# Designing a nanobody against a bacterial integrase

The starting design is a nanobody (VHH) modelled against a mostly helical surface of a bacterial integrase, possibly a single domain of that protein.

Target sequence: MIDHESQFLDFIVHRGVGSKDVVASSPVSYISYLNSVAKLIGRDITPALLRNESDVLKIARCISGKRKPKTIQNYCTAMRQYADMVAAKGL

Starting nanobody: QVQLQESGGGLVQAGGSLRLSCAASGSTRTFGYNGWYRQAPGKQRELVAVIVRGYRTYADSVKGRFTISRDNAKNTVYLQMDSLRPEDTAVYYCNAGEPDDDEDGYWGQGTQVTVSS

Predicted starting complex, target first:
Amino acid sequence: MIDHESQFLDFIVHRGVGSKDVVASSPVSYISYLNSVAKLIGRDITPALLRNESDVLKIARCISGKRKPKTIQNYCTAMRQYADMVAAKGL
Amino acid sequence: QVQLQESGGGLVQAGGSLRLSCAASGSTRTFGYNGWYRQAPGKQRELVAVIVRGYRTYADSVKGRFTISRDNAKNTVYLQMDSLRPEDTAVYYCNAGEPDDDEDGYWGQGTQVTVSS
């Protein structure tokens, strides 16, 4: 599923998802999107999977066409937040 | 049909306390997440507090003043609001669902909280 799920939830809440009144998704939606990615690729979401933007784009290419483009964009947003957490926390 | 109903809103002086309740009907199961959001006039809805699989987190603006909790026997989620400020004035909405689901989950109709100075 999602490694460091509680840390990720705390990270995105404190990072101010919606802090500028631009809320694309709730924090729980980001967890849902990562779970959907994990199901599509058959792998758990881990720091090793999502280290940086390059990893996000690789996964986006793998799942491209399996969902609507807007859904893939939403998944990428969630994956970028996770990668940002990995980098910020040195995971 | 799952329905969420908020209660406990009202008018309170700054520094006061309120406890909001969110009762779920139409299901006896425990949801994988529960949350409270609020929307002030002219603003977007924002997260206040969420509990996911027992983990609780809060928006910075309410941390230390608000507490989310869940009573599984009553299928009810609470938001204890202490040290209320005029800027906490908003319609408060509860939310519940499963964190594994891309759907938005269930929402209540909202309860008004008004904090007077």

Numbering is sequential along each chain rather than by an antibody scheme, and residues belong to the nanobody unless marked as the target's. CDR2 and framework Leu47 cover a hydrophobic patch around target Leu9 and Val13, while CDR3 hydrogen-bonds to target Ser32, Asn35, Ser36 and Tyr75. Other framework residues reach target His14 and Ser26.

All structures and binding effects here are computed predictions, not measurements. Each mutant is built from and compared with the working design, the best one so far.

## 1. R53L + Y55W

Arg53 forms a salt bridge with target Glu5, and Tyr55 rests against target Ser6, Leu9 and Asp10. With both replaced, the modelled interaction gets weaker. No reliable pose emerges, so the lost charge and the larger ring are both possible causes.

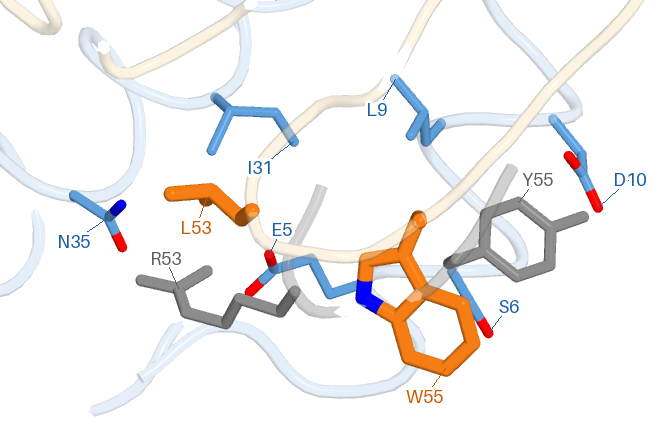
R53L + Y55W, with old side chains in gray, new ones in orange, and target residues including Glu5, Leu9 and Asp10 in blue. Throughout, dashed lines are the polar contacts of just the one model drawn; a bond that most other predictions lack is treated as absent in the text.

## 2. Y33R + R53S + T57R

Tyr33 contacts target Val28, Arg53 pairs with target Glu5, and Thr57 touches target Leu9 and Val13 while hydrogen-bonding to target Asp10. Predicted affinity decreases. The mutant's placement is uncertain, but long, charged arginines may be ill suited to these largely hydrophobic sites.

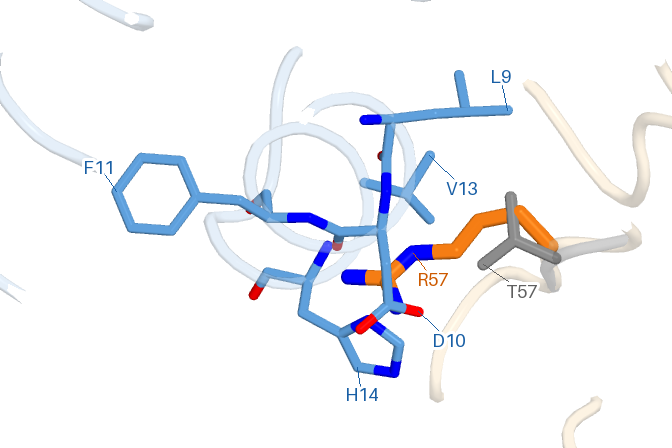
T57R laid onto the earlier pose, near target Leu9, Asp10 and Val13.

## 3. R53G + T57I + D100Y

Arg53 and Thr57 make polar contacts with target Glu5 and Asp10, respectively, while Asp100 only grazes target Ser32, Asn35 and Lys39. This mutant is inferior by the score. It has no dependable pose, though losing both CDR2 polar contacts could contribute.

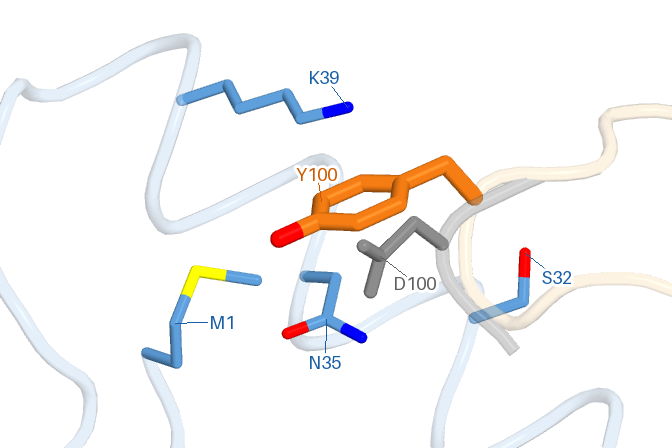
D100Y laid onto the earlier pose, near target Ser32, Asn35 and Lys39.

## 4. Y55G + D102E

Tyr55 lies over target Ser6, Leu9 and Asp10, and Asp102 hydrogen-bonds to target Ser32, Ser36 and Tyr75. The pair of substitutions weakens the modelled interaction. The new contacts are unclear, but removing the ring or lengthening the acid could each disturb the fit.

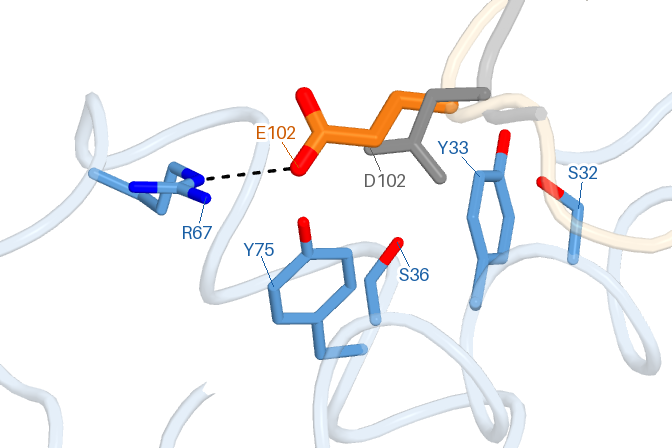
D102E with target Ser32, Ser36, Arg67 and Tyr75.

## 5. Y55R

Tyr55 alone changes, trading its ring beside target Ser6, Leu9 and Asp10 for a flexible cation. Predicted affinity falls. The mutant cannot be placed with confidence, but any attraction to target Asp10 apparently fails to make up for tyrosine's packing.

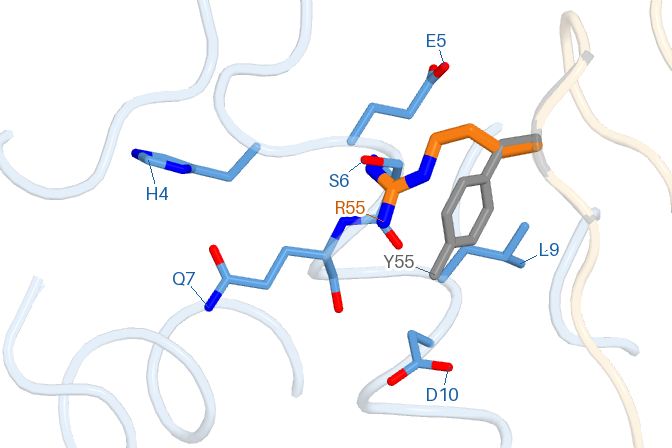
Y55R laid onto the earlier pose, near target Ser6, Leu9 and Asp10.

## 6. D102S

Asp102, the partner of target Ser32, Ser36 and Tyr75, becomes a small, neutral serine. By the score, the result is inferior. Its pose is unresolved, though serine may be too short to fill this site.

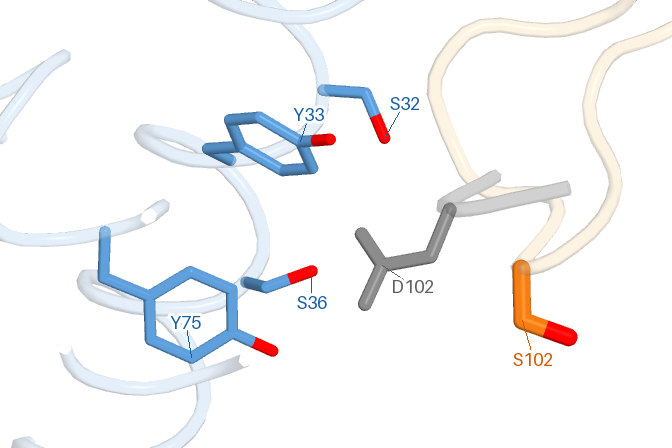
D102S laid onto the earlier pose, near target Ser32, Ser36 and Tyr75.

## 7. D102L

The same Asp102 becomes leucine, whose side chain cannot hydrogen-bond to target Ser32, Ser36 or Tyr75. Predicted affinity is about unchanged, and the starting nanobody remains the working design. Nonpolar packing might offset the lost bonds, but there is no trustworthy pose to confirm it.

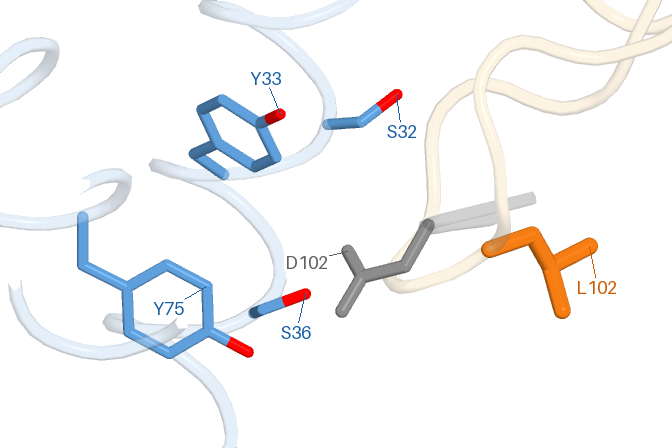
D102L with target Ser32, Tyr33, Ser36 and Tyr75.

## 8. P99L

Pro99 in CDR3 hydrogen-bonds through its backbone to target Ser32 and Asn35. With leucine here, the modelled interaction gets stronger, and P99L is carried forward.

Leu99 keeps backbone bonds to both residues and adds packing against target Ile31, while Asp101 and Asp102 lose their bonds to target Ser32. The gain may come from the new hydrophobic contact or from freeing the backbone of proline's constraint.

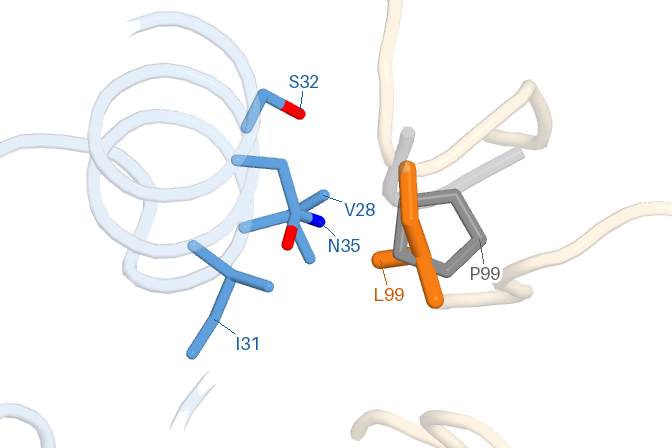
P99L with target Ile31, Ser32 and Asn35.

## 9. D100Y

In the new working design, Asp100 forms a salt bridge with target Lys39. Tyrosine leaves the modelled interaction much the same and is not adopted. Tyr100 only brushes target Ser32, Asn35 and Ser36, but Asp101 regains its backbone bond to target Ser32, perhaps balancing the lost bridge.

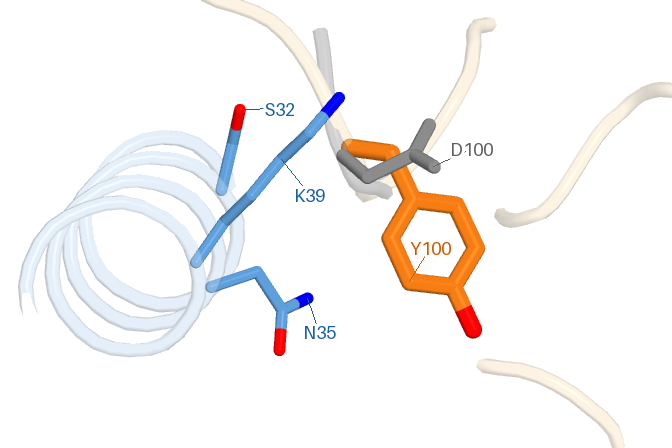
D100Y with target Ser32, Asn35 and Lys39.

## 10. T57V + D100Y + D102P

Thr57 contacts target Leu9, Asp10 and Val13, Asp100 pairs with target Lys39, and Asp102 bonds to target Ser36 and Tyr75. Together these substitutions decrease predicted affinity.

Val57 keeps the hydrophobic contacts without the hydrogen bond, Tyr100 makes little contact, and Pro102 leans on target Tyr33. Asp101 again bonds to target Ser32, but that is probably too little to cover polar losses at all three sites.

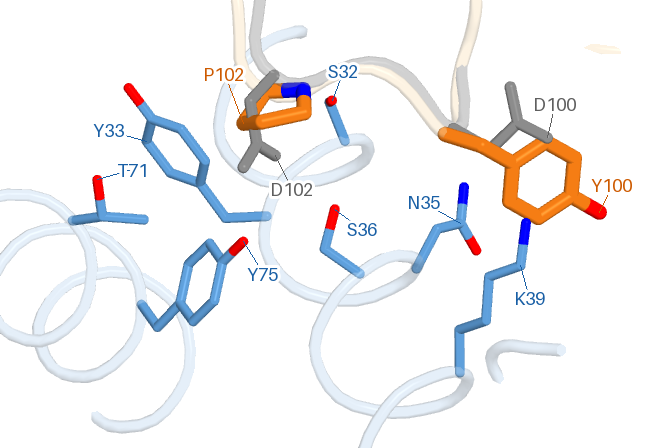
D100Y + D102P with target Tyr33, Ser36, Lys39 and Tyr75.

## 11. Y33G + T57V + D100Y

Tyr33 in CDR1 sits against target Val28, Thr57 bonds to target Asp10 beside the hydrophobic patch, and Asp100 pairs with target Lys39. The mutant is superior by the score, and all three substitutions join P99L in the working design.

Gly33 scarcely reaches target Val28, Val57 packs against target Leu9, Asp10 and Val13, and Tyr100 lies along target Asn35 and Lys39. Leu99 loses its contact with target Ile31. Removing the CDR1 ring may let the loops settle differently, but no single substitution can be credited.

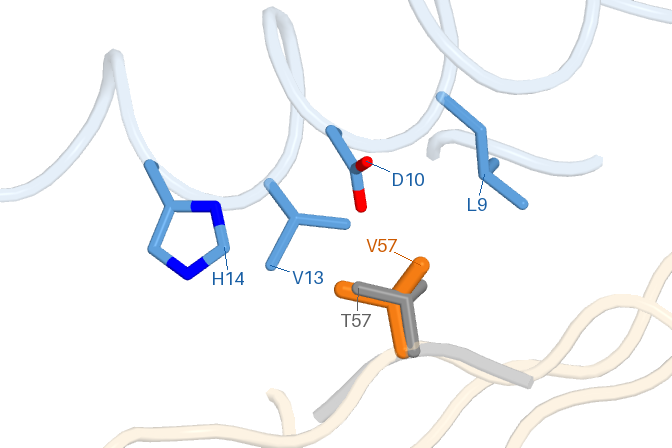
T57V with target Leu9, Asp10 and Val13.

## 12. V52L + G105P

Val52 contacts target Leu9 and Ile31, while Gly105 just skims target Ser29. The modelled interaction weakens. Leu52 additionally reaches target Val28, Arg53 and Leu99 gain packing, and Pro105 stays peripheral, so the contacts do not explain the loss.

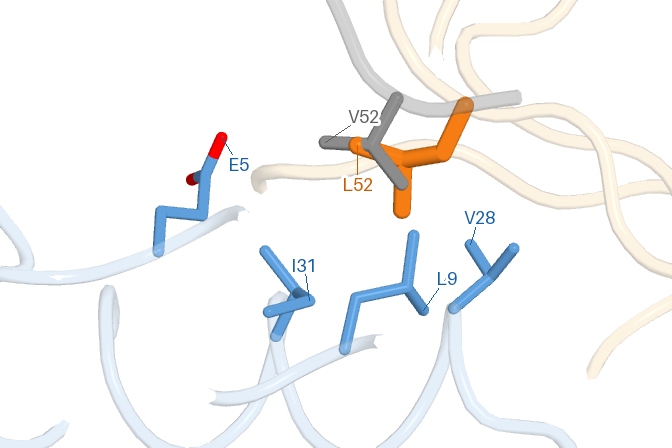
V52L with target Leu9, Val28 and Ile31.

## 13. N34S + Y55L

Asn34 lightly touches target Val28, and Tyr55 now rests on target Ser6 and Asp10, hydrogen-bonding to the latter. Predicted affinity goes down. Ser34 remains marginal, Leu55 meets target Ser6 and Leu9, and Leu99 returns to target Ile31. The missing bond to target Asp10 is a plausible cause, although N34S could also matter.

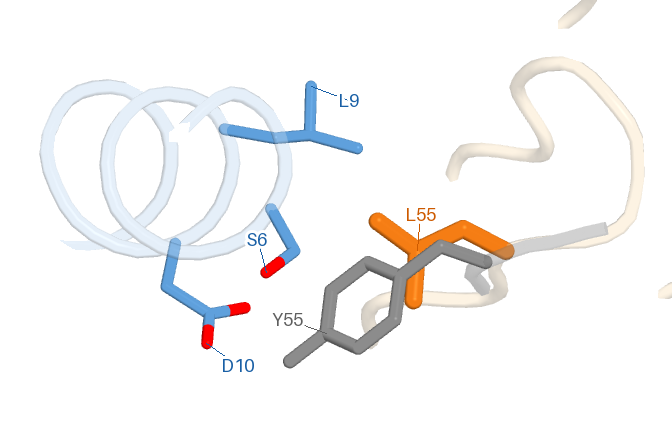
Y55L with target Ser6, Leu9 and Asp10.

## 14. G33K + V50I + G97A

Gly33 and Gly97 both graze target Val28, Gly97 also approaches target Ser32, and Val50 contacts target Leu9. The modelled interaction becomes far weaker. No reliable pose is found, but every substitution adds bulk, which suggests crowding in the middle of the interface.

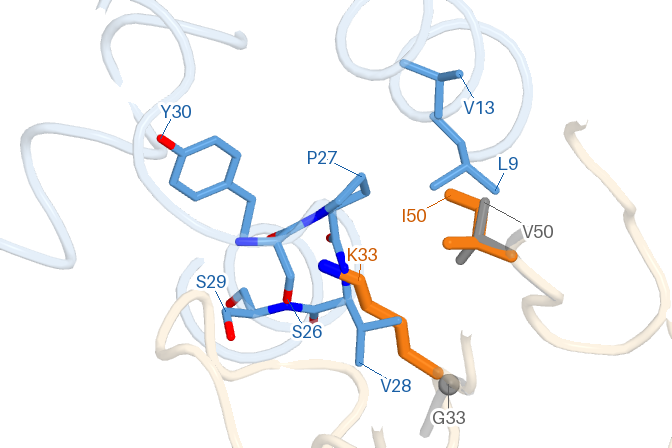
G33K + V50I laid onto the earlier pose, near target Leu9, Val13 and Val28.

## 15. D101T + G105T

The backbone of Asp101 bonds to target Ser36, and Gly105 makes only faint contact with target Ser29. Predicted affinity increases, and both substitutions are kept.

Thr101 bonds through its backbone to target Ser32, and Thr105 packs against target Val28. Elsewhere, Gln44 gains packing on target Lys20, as does Arg53 on target Glu5. The added side chain at position 105, a shift in CDR3, or both may account for the improvement.

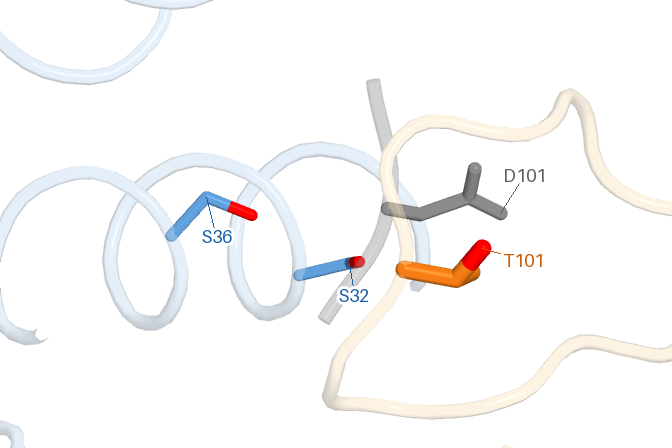
D101T with target Ser32 and Ser36.

## 16. Y55T + D102P

Tyr55 contacts target Ser6 and Asp10. Asp102 now bonds to target Ser36 and Tyr75, forms a salt bridge with target Arg67, and touches target Thr71. Replacing both gives a mutant that is inferior by the score.

Thr55 bonds to target Ser6 and touches target Leu9, while Pro102 rests on target Tyr33. Glu98 gains a backbone bond to target Ser32, and Thr105 trades target Val28 for a bond to target Ser29. These contacts probably fail to replace the tyrosine's fit and the aspartate's polar network.

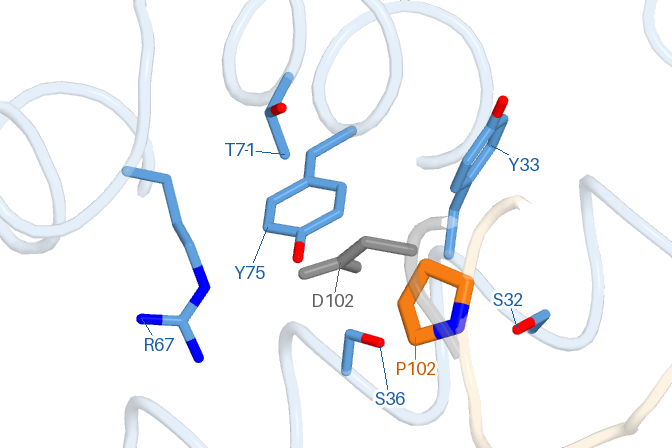
D102P with target Tyr33, Ser36, Arg67 and Tyr75.

## The final design and what the target favors

The best design is mutant 15, which carries Y33G + T57V + P99L + D100Y + D101T + G105T. It is far superior to the start by the score, and its interface is predicted with moderate confidence.

Final nanobody: QVQLQESGGGLVQAGGSLRLSCAASGSTRTFGGNGWYRQAPGKQRELVAVIVRGYRVYADSVKGRFTISRDNAKNTVYLQMDSLRPEDTAVYYCNAGELYTDEDTYWGQGTQVTVSS

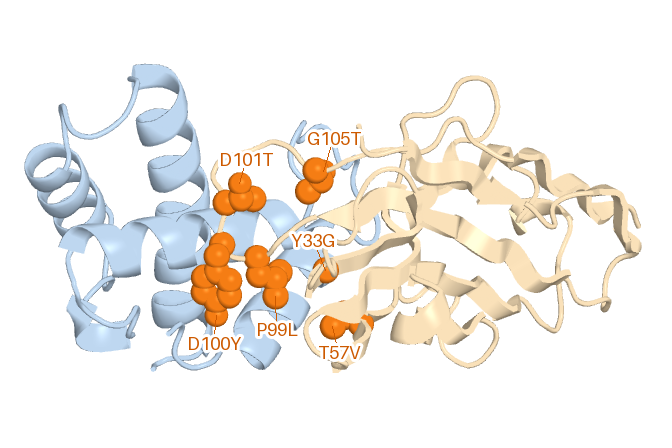
The final complex, with the target in pale blue, the nanobody in pale orange, and side chains that differ from the start as orange spheres.

The predictions favor aliphatic side chains over target Leu9 and Val13, supplied by Leu47, Val50, Val52 and Val57. Polar partners surround that patch: Arg53 for target Glu5, Tyr55 for target Asp10, and Asp60 for target His14.

In CDR3, they favor leucine at position 99 near target Ile31, the only substitution shown to help alone, and backbone bonds to target Ser32 and Asn35. Asp102 suits the site formed by target Ser36, Arg67 and Tyr75, although leucine scores similarly in the starting design. Gly33, Val57, Tyr100, Thr101 and Thr105 are supported only as parts of combinations.

The predictions discourage replacing Tyr55 or shrinking Asp102 to serine. With less certainty, since these changes come only in combinations, they also argue against removing Arg53, placing proline at 102 or 105, and adding bulk at 33, 50, 52 or 97.